# Changing a nanobody against the bacterial enamine deaminase RidA

RidA target sequence: MGDVRRELSNPPGVHPPQAHYSHVARAGQTLYISGQLAMDASGAVVGVGDARAQARQCYANLTAILAHYGGRLGHLVKTTTYITHWAYRPLVAAARDELFPAPPYPANTLVVVQGLAEPQFLVEIEGIAVLD

Starting nanobody, numbered sequentially along the chain: QVQLVETGGGLVQPGGSLRLSCTASGFTFLDSIMNWVRQAPGKGLEWLSGIIVIVDTKSYADSVKGRFTISRDNAKNTLYLQMNSLQPDDTAVYFCARGGFPPDEGGIGKMDYWGQGTQVTVSS

Modelled complex:
């Protein structure tokens, strides 16, 4: 193997970054993926008031990012899940159960935070993936 | 093992319609990106349409927008392509494929499983 290079990129198929950051930092076969919000590829906010729909969109963004690198959600090794209210925990869990129906499961941290980048965002999900 | 099986191809007159089906097995369909790609005689692969299955987000190549509709039935693990207003230059082998994004810029090369293809022939 040559040197581990750091590559910062914004894969197509997700909204552009909303500030000065990259969606992905790649180091070798490891992807560090910025927190995904409930925005579709056009930049529209989806699932206003609907944490389950927002979680699905966050995972759809992760799916699109991983597919750019030839990966799938099964390559996630860690997620960190941010929600803005306790009531959203079971809704996010339902979306996650649909997408990870059988073990092994990625590691996860779930925390309740005071707020996300804008008030309409109820869920944010960041990830670390290891490609084959 | 992952399998993708296309059906629904055939001979059709110009202006006609066909519906292609692709039945998937051996993987979690819901967390996938699924695509339709065609290869006309003597041509390279042309991406037509893709869908992010969990959120039903659809995209289309300009060449088929308005005439072709991608859809899926998650309970049947099945992807569909409804093709309307078919013309002779739509004659091709049509494949369903998993993965890849974006298909235009090397995304076709990142699709990891392909069906066998189904022939569509549009002729008078």
């Amino acid at each position: 193997m040559g040197d581990v290079r750091r590559e910062l990129s914004n894969p197509p198929g997700v909204h552009p970054p909303q500030a000065h950051y990259s969606h992905v930092a790649r180091a070798g076969q490891t992807l560090y993926i910025s927190g995904q919000l409930a925005m579709d590829a056009s930049g529209a906010v989806v699932g206003v008031g609907d944490a389950r729909a927002q979680a699905r969109q966050c995972y759809a963004n992760l799916t699109a990012i991983l597919a750019h690198y030839g990966g799938r959600l099964g390559h996630l090794v860690k997620t960190t899940t941010y929600i803005t209210h306790w009531a959203y925990r079971p809704l996010v869990a339902a979306a996650r159960d649909e997408l990870f129906p059988a073990p092994p499961y990625p590691a996860n941290t779930l925390v309740v935070v005071q707020g996300l980048a804008e008030p309409q965002f109820l869920v944010e999900i960041e990830g670390i993936a290891v490609l084959d | 093992q992952v399998q993708l099986v296309e059906t629904g191809g055939g001979l059709v007159q110009p202006g006609g319609s066909l519906r292609l089906s692709c039945t998937a097995s051996g993987f979690t369909f819901l967390d996938s990106i699924m695509n339709w790609v065609r290869q006309a005689p003597g041509k390279g692969l042309e991406w037509l349409s893709g869908i992010i299955v969990i959120v039903d987000t659809k995209s289309y190549a300009d060449s088929v927008k308005g005439r072709f509709t991608i859809s899926r039935d998650n309970a049947k693990n099945t992807l569909y392509l409804q093709m309307n207003s078919l013309q002779p230059d739509d004659t091709a082998v049509y494949f369903c494929a998993r993965g890849g994004f974006p298909p235009d810029e090397g995304g076709i090369g990142k699709m990891d499983y392909w069906g066998q293809g189904t022939q569509v022939t549009v002729s008078s």

All structures and binding outcomes here are computed predictions, not experimental measurements.

## p.Thr28Asn

Q: What does p.Thr28Asn in CDR1 do to the starting nanobody?

A: Predicted affinity rises. Like threonine, Asn28 rests against target Pro101, but it adds hydrogen bonds to the backbone of target Glu98 and Leu99. These probably outweigh the packing lost elsewhere, at target Ala60 and Ala64. This candidate becomes the reference, the best design so far, from which the next is made.

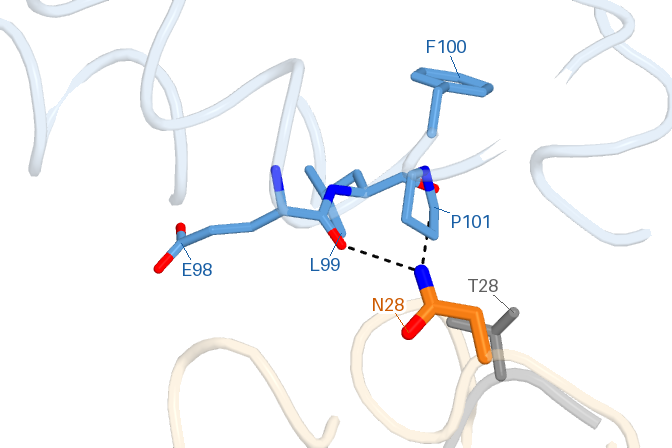
Close-up of p.Thr28Asn near target Glu98, Leu99 and Pro101, with the old side chain gray, the new one orange and target residues blue. Each close-up shows one of several predicted models, with close polar atoms joined by dashes; only those that persist from model to model count as bonds in the text.

## p.Val55Thr, p.Gly107Gln, p.Lys110Gly

Q: How does p.Val55Thr in CDR2 fare with p.Gly107Gln and p.Lys110Gly in CDR3?

A: The predicted effect is strongly negative, so the reference stays. In the reference, Val55 lies against target Arg56 and Ala60, Lys110 hydrogen-bonds to the target's His68 backbone, and Gly107 has no stable contact. The candidate cannot be placed reliably, leaving its contacts unknown.

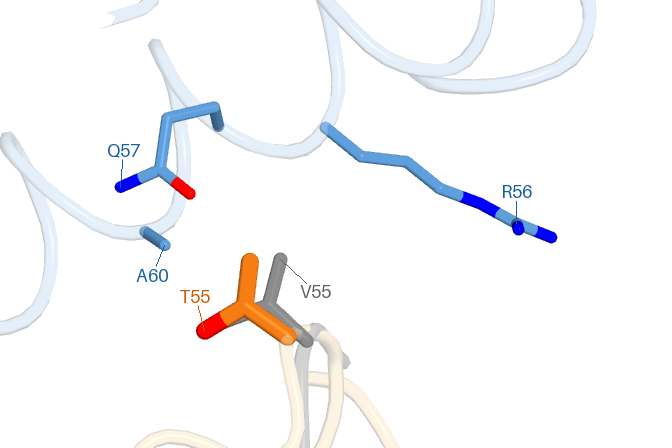
The p.Val55Thr change beside target Arg56, Gln57 and Ala60.

## p.Asn28Arg, p.Gly100Ile, p.Lys110Ser

Q: What follows from p.Asn28Arg in CDR1 plus p.Gly100Ile and p.Lys110Ser in CDR3?

A: Predicted affinity falls sharply, and the changes are dropped. No dependable pose emerges. Replacing two side chains that bond to target backbone may be costly, as may adding bulk where Gly100 grazes target Ala67.

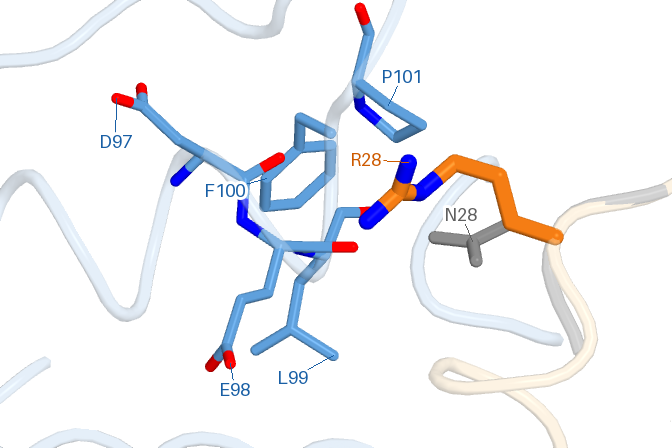
The p.Asn28Arg change laid onto the reference pose, near target Glu98, Leu99 and Pro101.

## p.Ile33Val, p.Val55Thr, p.Lys110Ala

Q: With one change in each CDR, what do p.Ile33Val, p.Val55Thr and p.Lys110Ala do?

A: The modelled interface deteriorates greatly, and the reference stands. Val33 keeps target Thr63 and adds Ala67, but Thr55 loses target Arg56. Ala110 only skims the surface and lacks lysine's hydrogen bond to target His68, so lost reach and bonding plausibly contribute.

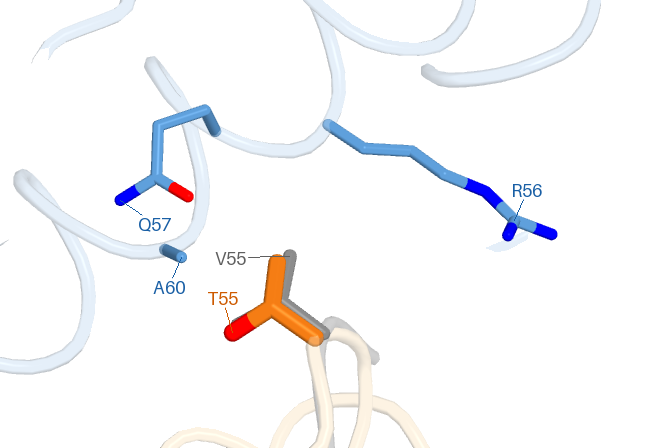
Target Arg56, Gln57 and Ala60 around p.Val55Thr.

## p.Ser32Asp, p.Ile54Tyr, p.Gly109Ser

Q: What comes of p.Ser32Asp in CDR1, p.Ile54Tyr in CDR2 and p.Gly109Ser in CDR3?

A: The modelled interface improves, and all three enter the reference. Where serine had no regular partner, Asp32 forms a salt bridge with target Arg72, which loses its bridge to binder Asp112. Tyr54 retains isoleucine's contacts with target Arg56 and Leu99, extends to Tyr59 and Glu98, and hydrogen-bonds to Glu98. Position 109 still makes no lasting contact, so the acid and the aromatic ring are the likelier contributors, though neither is tested alone.

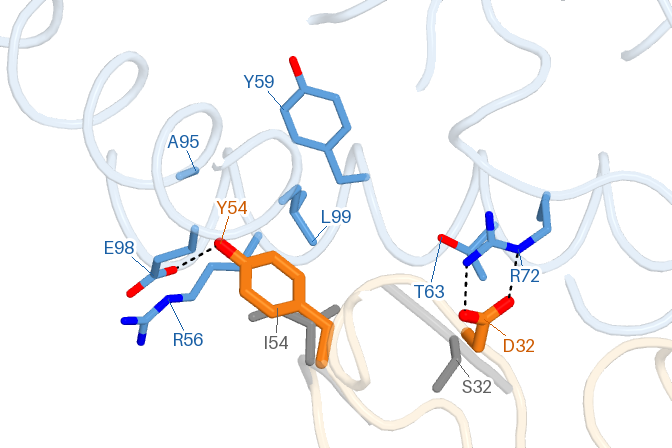
The p.Ile54Tyr and p.Ser32Asp changes among target Arg56, Tyr59, Arg72, Glu98 and Leu99.

## p.Tyr54Ile, p.Val55Thr, p.Gly100Pro

Q: How do p.Tyr54Ile and p.Val55Thr in CDR2 combine with p.Gly100Pro in CDR3?

A: Their predicted effect is heavily negative, and none is kept. Ile54 picks up target Ala60 but gives up Tyr59 and Glu98, hydrogen bond included. Thr55 trades target Arg56 for Gln57. Pro100 meets target Ala67 more fully than glycine does, although its rigid ring may constrain the loop.

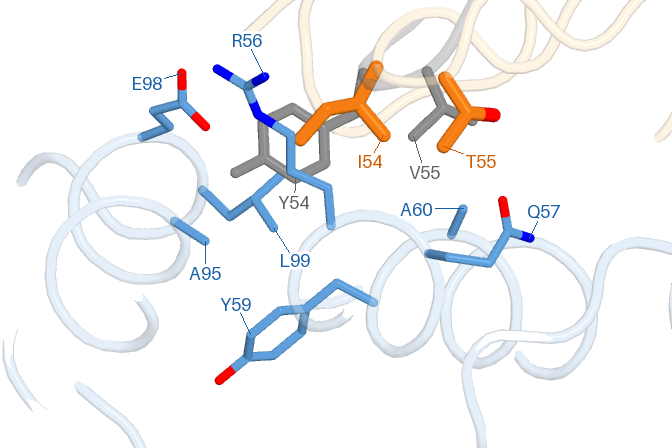
The p.Tyr54Ile and p.Val55Thr changes with target Arg56, Tyr59, Ala60 and Glu98.

## p.Leu30Trp, p.Asp31Trp, p.Gly100Leu

Q: What happens with larger side chains, p.Leu30Trp and p.Asp31Trp in CDR1 and p.Gly100Leu in CDR3?

A: Predicted affinity falls steeply, leaving the reference in place. Trp31 turns marginal contacts into packing with target Leu73, Gly74 and Phe100 and a bond to the Leu99 backbone, while Leu100 meets target Ala67 and His68. However, Trp30 only brushes target Glu98, and binder Asn28 loses its hydrogen bonds and packing. The added bulk may displace more valuable contacts than it creates.

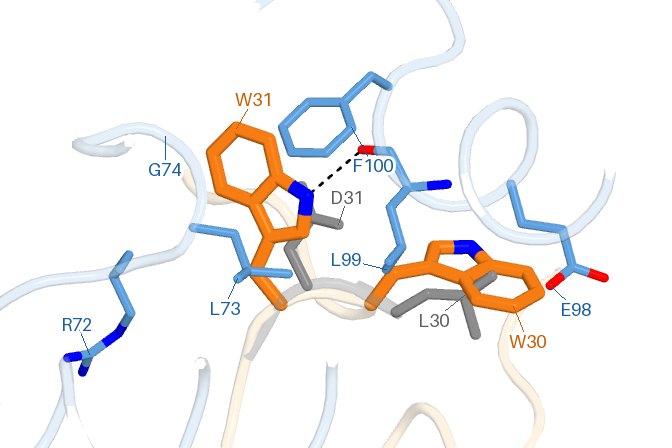
The p.Asp31Trp and p.Leu30Trp changes near target Leu73, Glu98, Leu99 and Phe100.

## p.Ile33Val, p.Pro102Gly, p.Glu105Asn

Q: How does p.Ile33Val in CDR1 fare alongside p.Pro102Gly and p.Glu105Asn in CDR3?

A: The predicted effect is positive, making this candidate the reference. Val33 moves from target Thr63 to Ala67, Gly102 gains only faint contacts, and position 105 remains without a partner. Nearby, binder Phe101 and Pro103 settle against target Pro12, and the Phe101 backbone bonds to target His68 as Lys110 loses its own bond there. Glycine's flexibility may permit this rearrangement, but its share is not isolated.

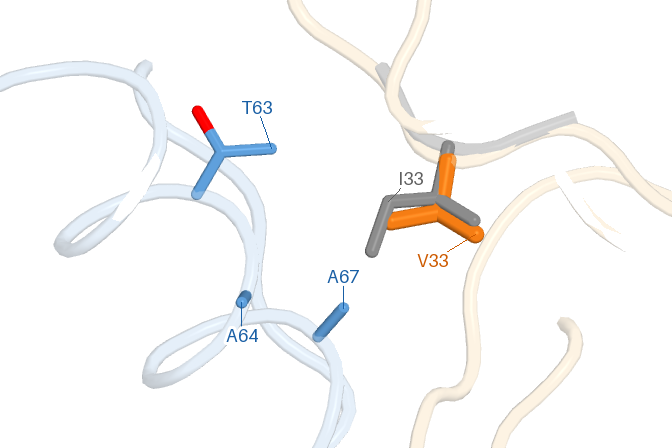
The p.Ile33Val change beside target Thr63, Ala64 and Ala67.

## p.Ile52Ala, p.Tyr54Phe, p.Lys110Ala

Q: What results from p.Ile52Ala and p.Tyr54Phe in CDR2 with p.Lys110Ala in CDR3?

A: A large fall in predicted affinity leaves the reference unchanged. Without a trustworthy pose, the cause is uncertain. The changes remove the hydroxyl that probably bonds to target Glu98 and shorten side chains that reach target Ala60, Tyr69 and Gly70.

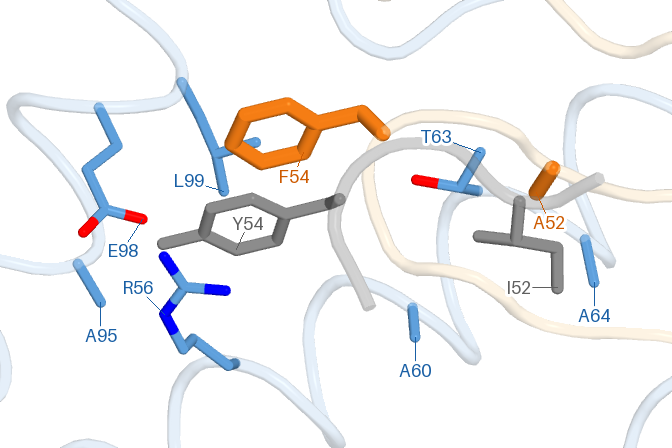
The p.Tyr54Phe and p.Ile52Ala changes with target Arg56, Ala60, Glu98 and Leu99.

## p.Val55Thr, p.Gly100Pro, p.Lys110Ala

Q: What does p.Val55Thr in CDR2 do together with p.Gly100Pro and p.Lys110Ala in CDR3?

A: The modelled interface deteriorates severely, and the candidate is set aside. Thr55 keeps valine's partners and Pro100 presses against target Ala67 and His68, but Ala110 no longer reaches target Tyr69 or Gly70. Binder Asn28 also loses target Glu98 and Pro101, and binder Phe101 loses target Pro12, suggesting a wider disturbance.

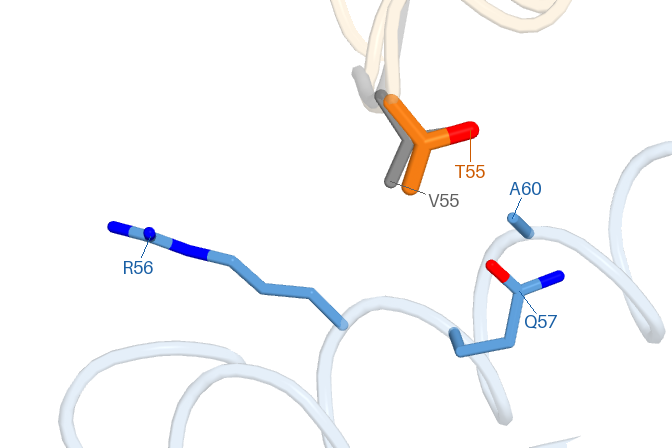
A view of p.Val55Thr with target Arg56, Gln57 and Ala60.

## p.Phe27Val, p.Leu30Trp, p.Gly100Ser

Q: How does the design respond to p.Phe27Val and p.Leu30Trp in CDR1 plus p.Gly100Ser in CDR3?

A: Predicted affinity falls far below that of the reference, which is retained. Val27 loses a light touch on target Arg72, Trp30 loosens leucine's contact with target Glu98, and Ser100 adds little. Binder Asn28 again parts from target Glu98 and Pro101, perhaps because CDR1 sits differently.

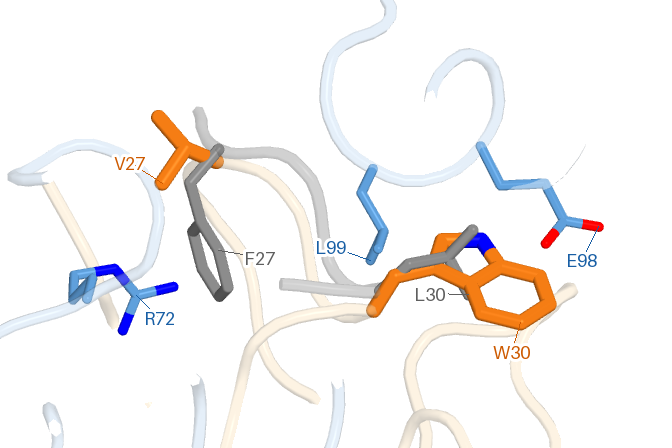
The p.Leu30Trp and p.Phe27Val changes near target Arg72, Glu98 and Leu99.

## p.Tyr54Ile, p.Gly100Pro, p.Lys110Gly

Q: What is the effect of p.Tyr54Ile in CDR2 with p.Gly100Pro and p.Lys110Gly in CDR3?

A: The predicted effect is strongly negative, and nothing carries forward. Ile54 forfeits target Tyr59 and Glu98, and Gly110 has no side chain to offer target Tyr69 and Gly70. Pro100 engages target Ala67, possibly at the expense of binder Phe101, which leaves target Pro12, Ala64 and Ala67.

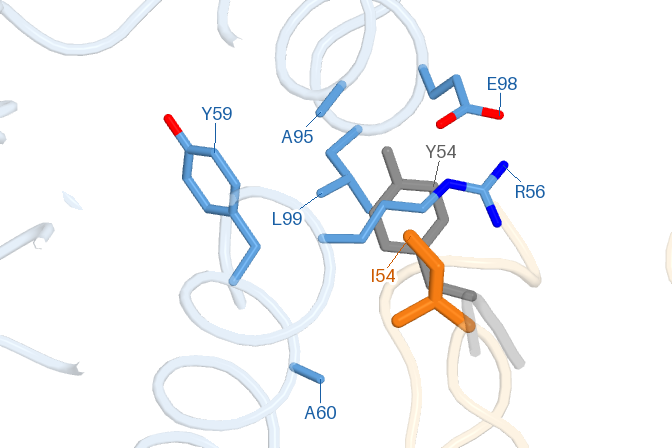
Target Arg56, Tyr59, Glu98 and Leu99 around p.Tyr54Ile.

## p.Asn28Met, p.Tyr54Asn, p.Pro103Leu

Q: Spread across the three CDRs, how do p.Asn28Met, p.Tyr54Asn and p.Pro103Leu perform?

A: Predicted affinity falls a long way, so the reference holds. The pose is too uncertain to read. Methionine lacks the amide that bonds to target backbone, asparagine lacks tyrosine's broad ring, and leucine replaces a proline resting on target Pro12; any of these could matter.

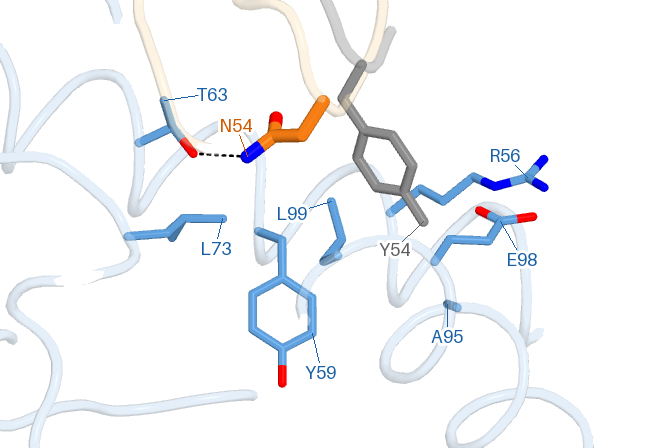
The p.Tyr54Asn change among target Arg56, Tyr59, Glu98 and Leu99.

## p.Ile52Phe, p.Gly100Ile, p.Phe101Thr

Q: What follows when p.Ile52Phe in CDR2 joins p.Gly100Ile and p.Phe101Thr in CDR3?

A: The candidate has a large negative predicted effect and is discarded. It has no reliable placement. Threonine probably cannot cover the target patch of Pro12, Gly13, Ala64, Ala67 and His68 as phenylalanine does, and the other changes may crowd target Ala60 and Ala67.

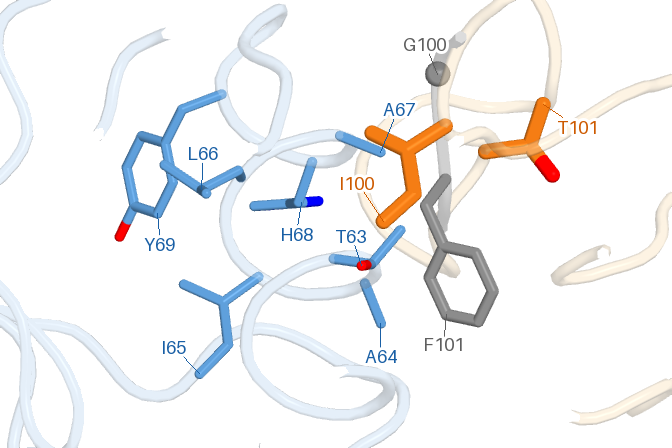
The p.Phe101Thr and p.Gly100Ile changes laid onto the reference pose, beside target Ala64, Ala67 and His68.

## p.Asn28Tyr, p.Val55Phe, p.Lys110His

Q: What does a new ring in each CDR bring, through p.Asn28Tyr, p.Val55Phe and p.Lys110His?

A: The modelled interface deteriorates, and the reference stays. The pose shifts, with Phe55 adding target Thr63 and Leu99 and His110 bonding to the target's Tyr69 backbone. Tyr28 keeps none of asparagine's contacts, however, and binder Leu30 and Val33 lose their partners, which appears to outweigh the gains.

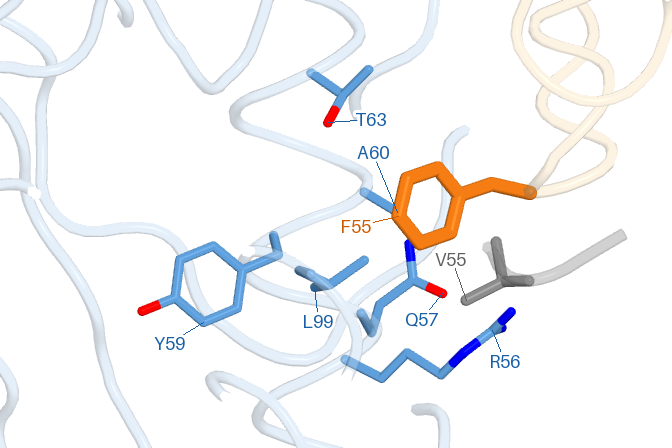
The p.Val55Phe change with target Arg56, Ala60, Thr63 and Leu99.

## What RidA asks of a binder

The best design carries p.Thr28Asn, p.Ser32Asp, p.Ile33Val, p.Ile54Tyr, p.Pro102Gly, p.Glu105Asn and p.Gly109Ser. Its modelled interface is confident and greatly improved over the start.

Its sequence: QVQLVETGGGLVQPGGSLRLSCTASGFNFLDDVMNWVRQAPGKGLEWLSGIIVYVDTKSYADSVKGRFTISRDNAKNTLYLQMNSLQPDDTAVYFCARGGFGPDNGGISKMDYWGQGTQVTVSS

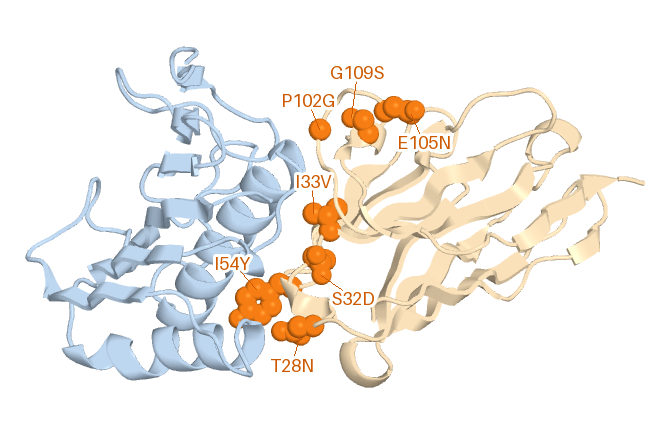
The whole final complex, with the target pale blue, the binder pale orange and side chains that differ from the start as orange spheres.

In CDR1, the predictions favor a small amide at 28 that bonds to the backbone of target Glu98 and Leu99, the only gain traced to a single change. They also favor leucine at 30 and an acid at 32 facing target Arg72. In CDR2, they favor tyrosine at 54, offering both a broad ring and a bond to target Glu98, flanked by aliphatic residues at 52 and 55 over target Ala60. In CDR3, they favor phenylalanine at 101 between target Pro12 and the helix bearing His68, glycine on either side of it, and a long side chain such as lysine at 110 reaching target Tyr69 and Gly70.

The predictions disfavor replacing binder Asn28, Tyr54 or Gly100, shortening Lys110, and placing threonine at 55 or tryptophan at 30. These changes are only tried in combinations, so their individual costs remain uncertain.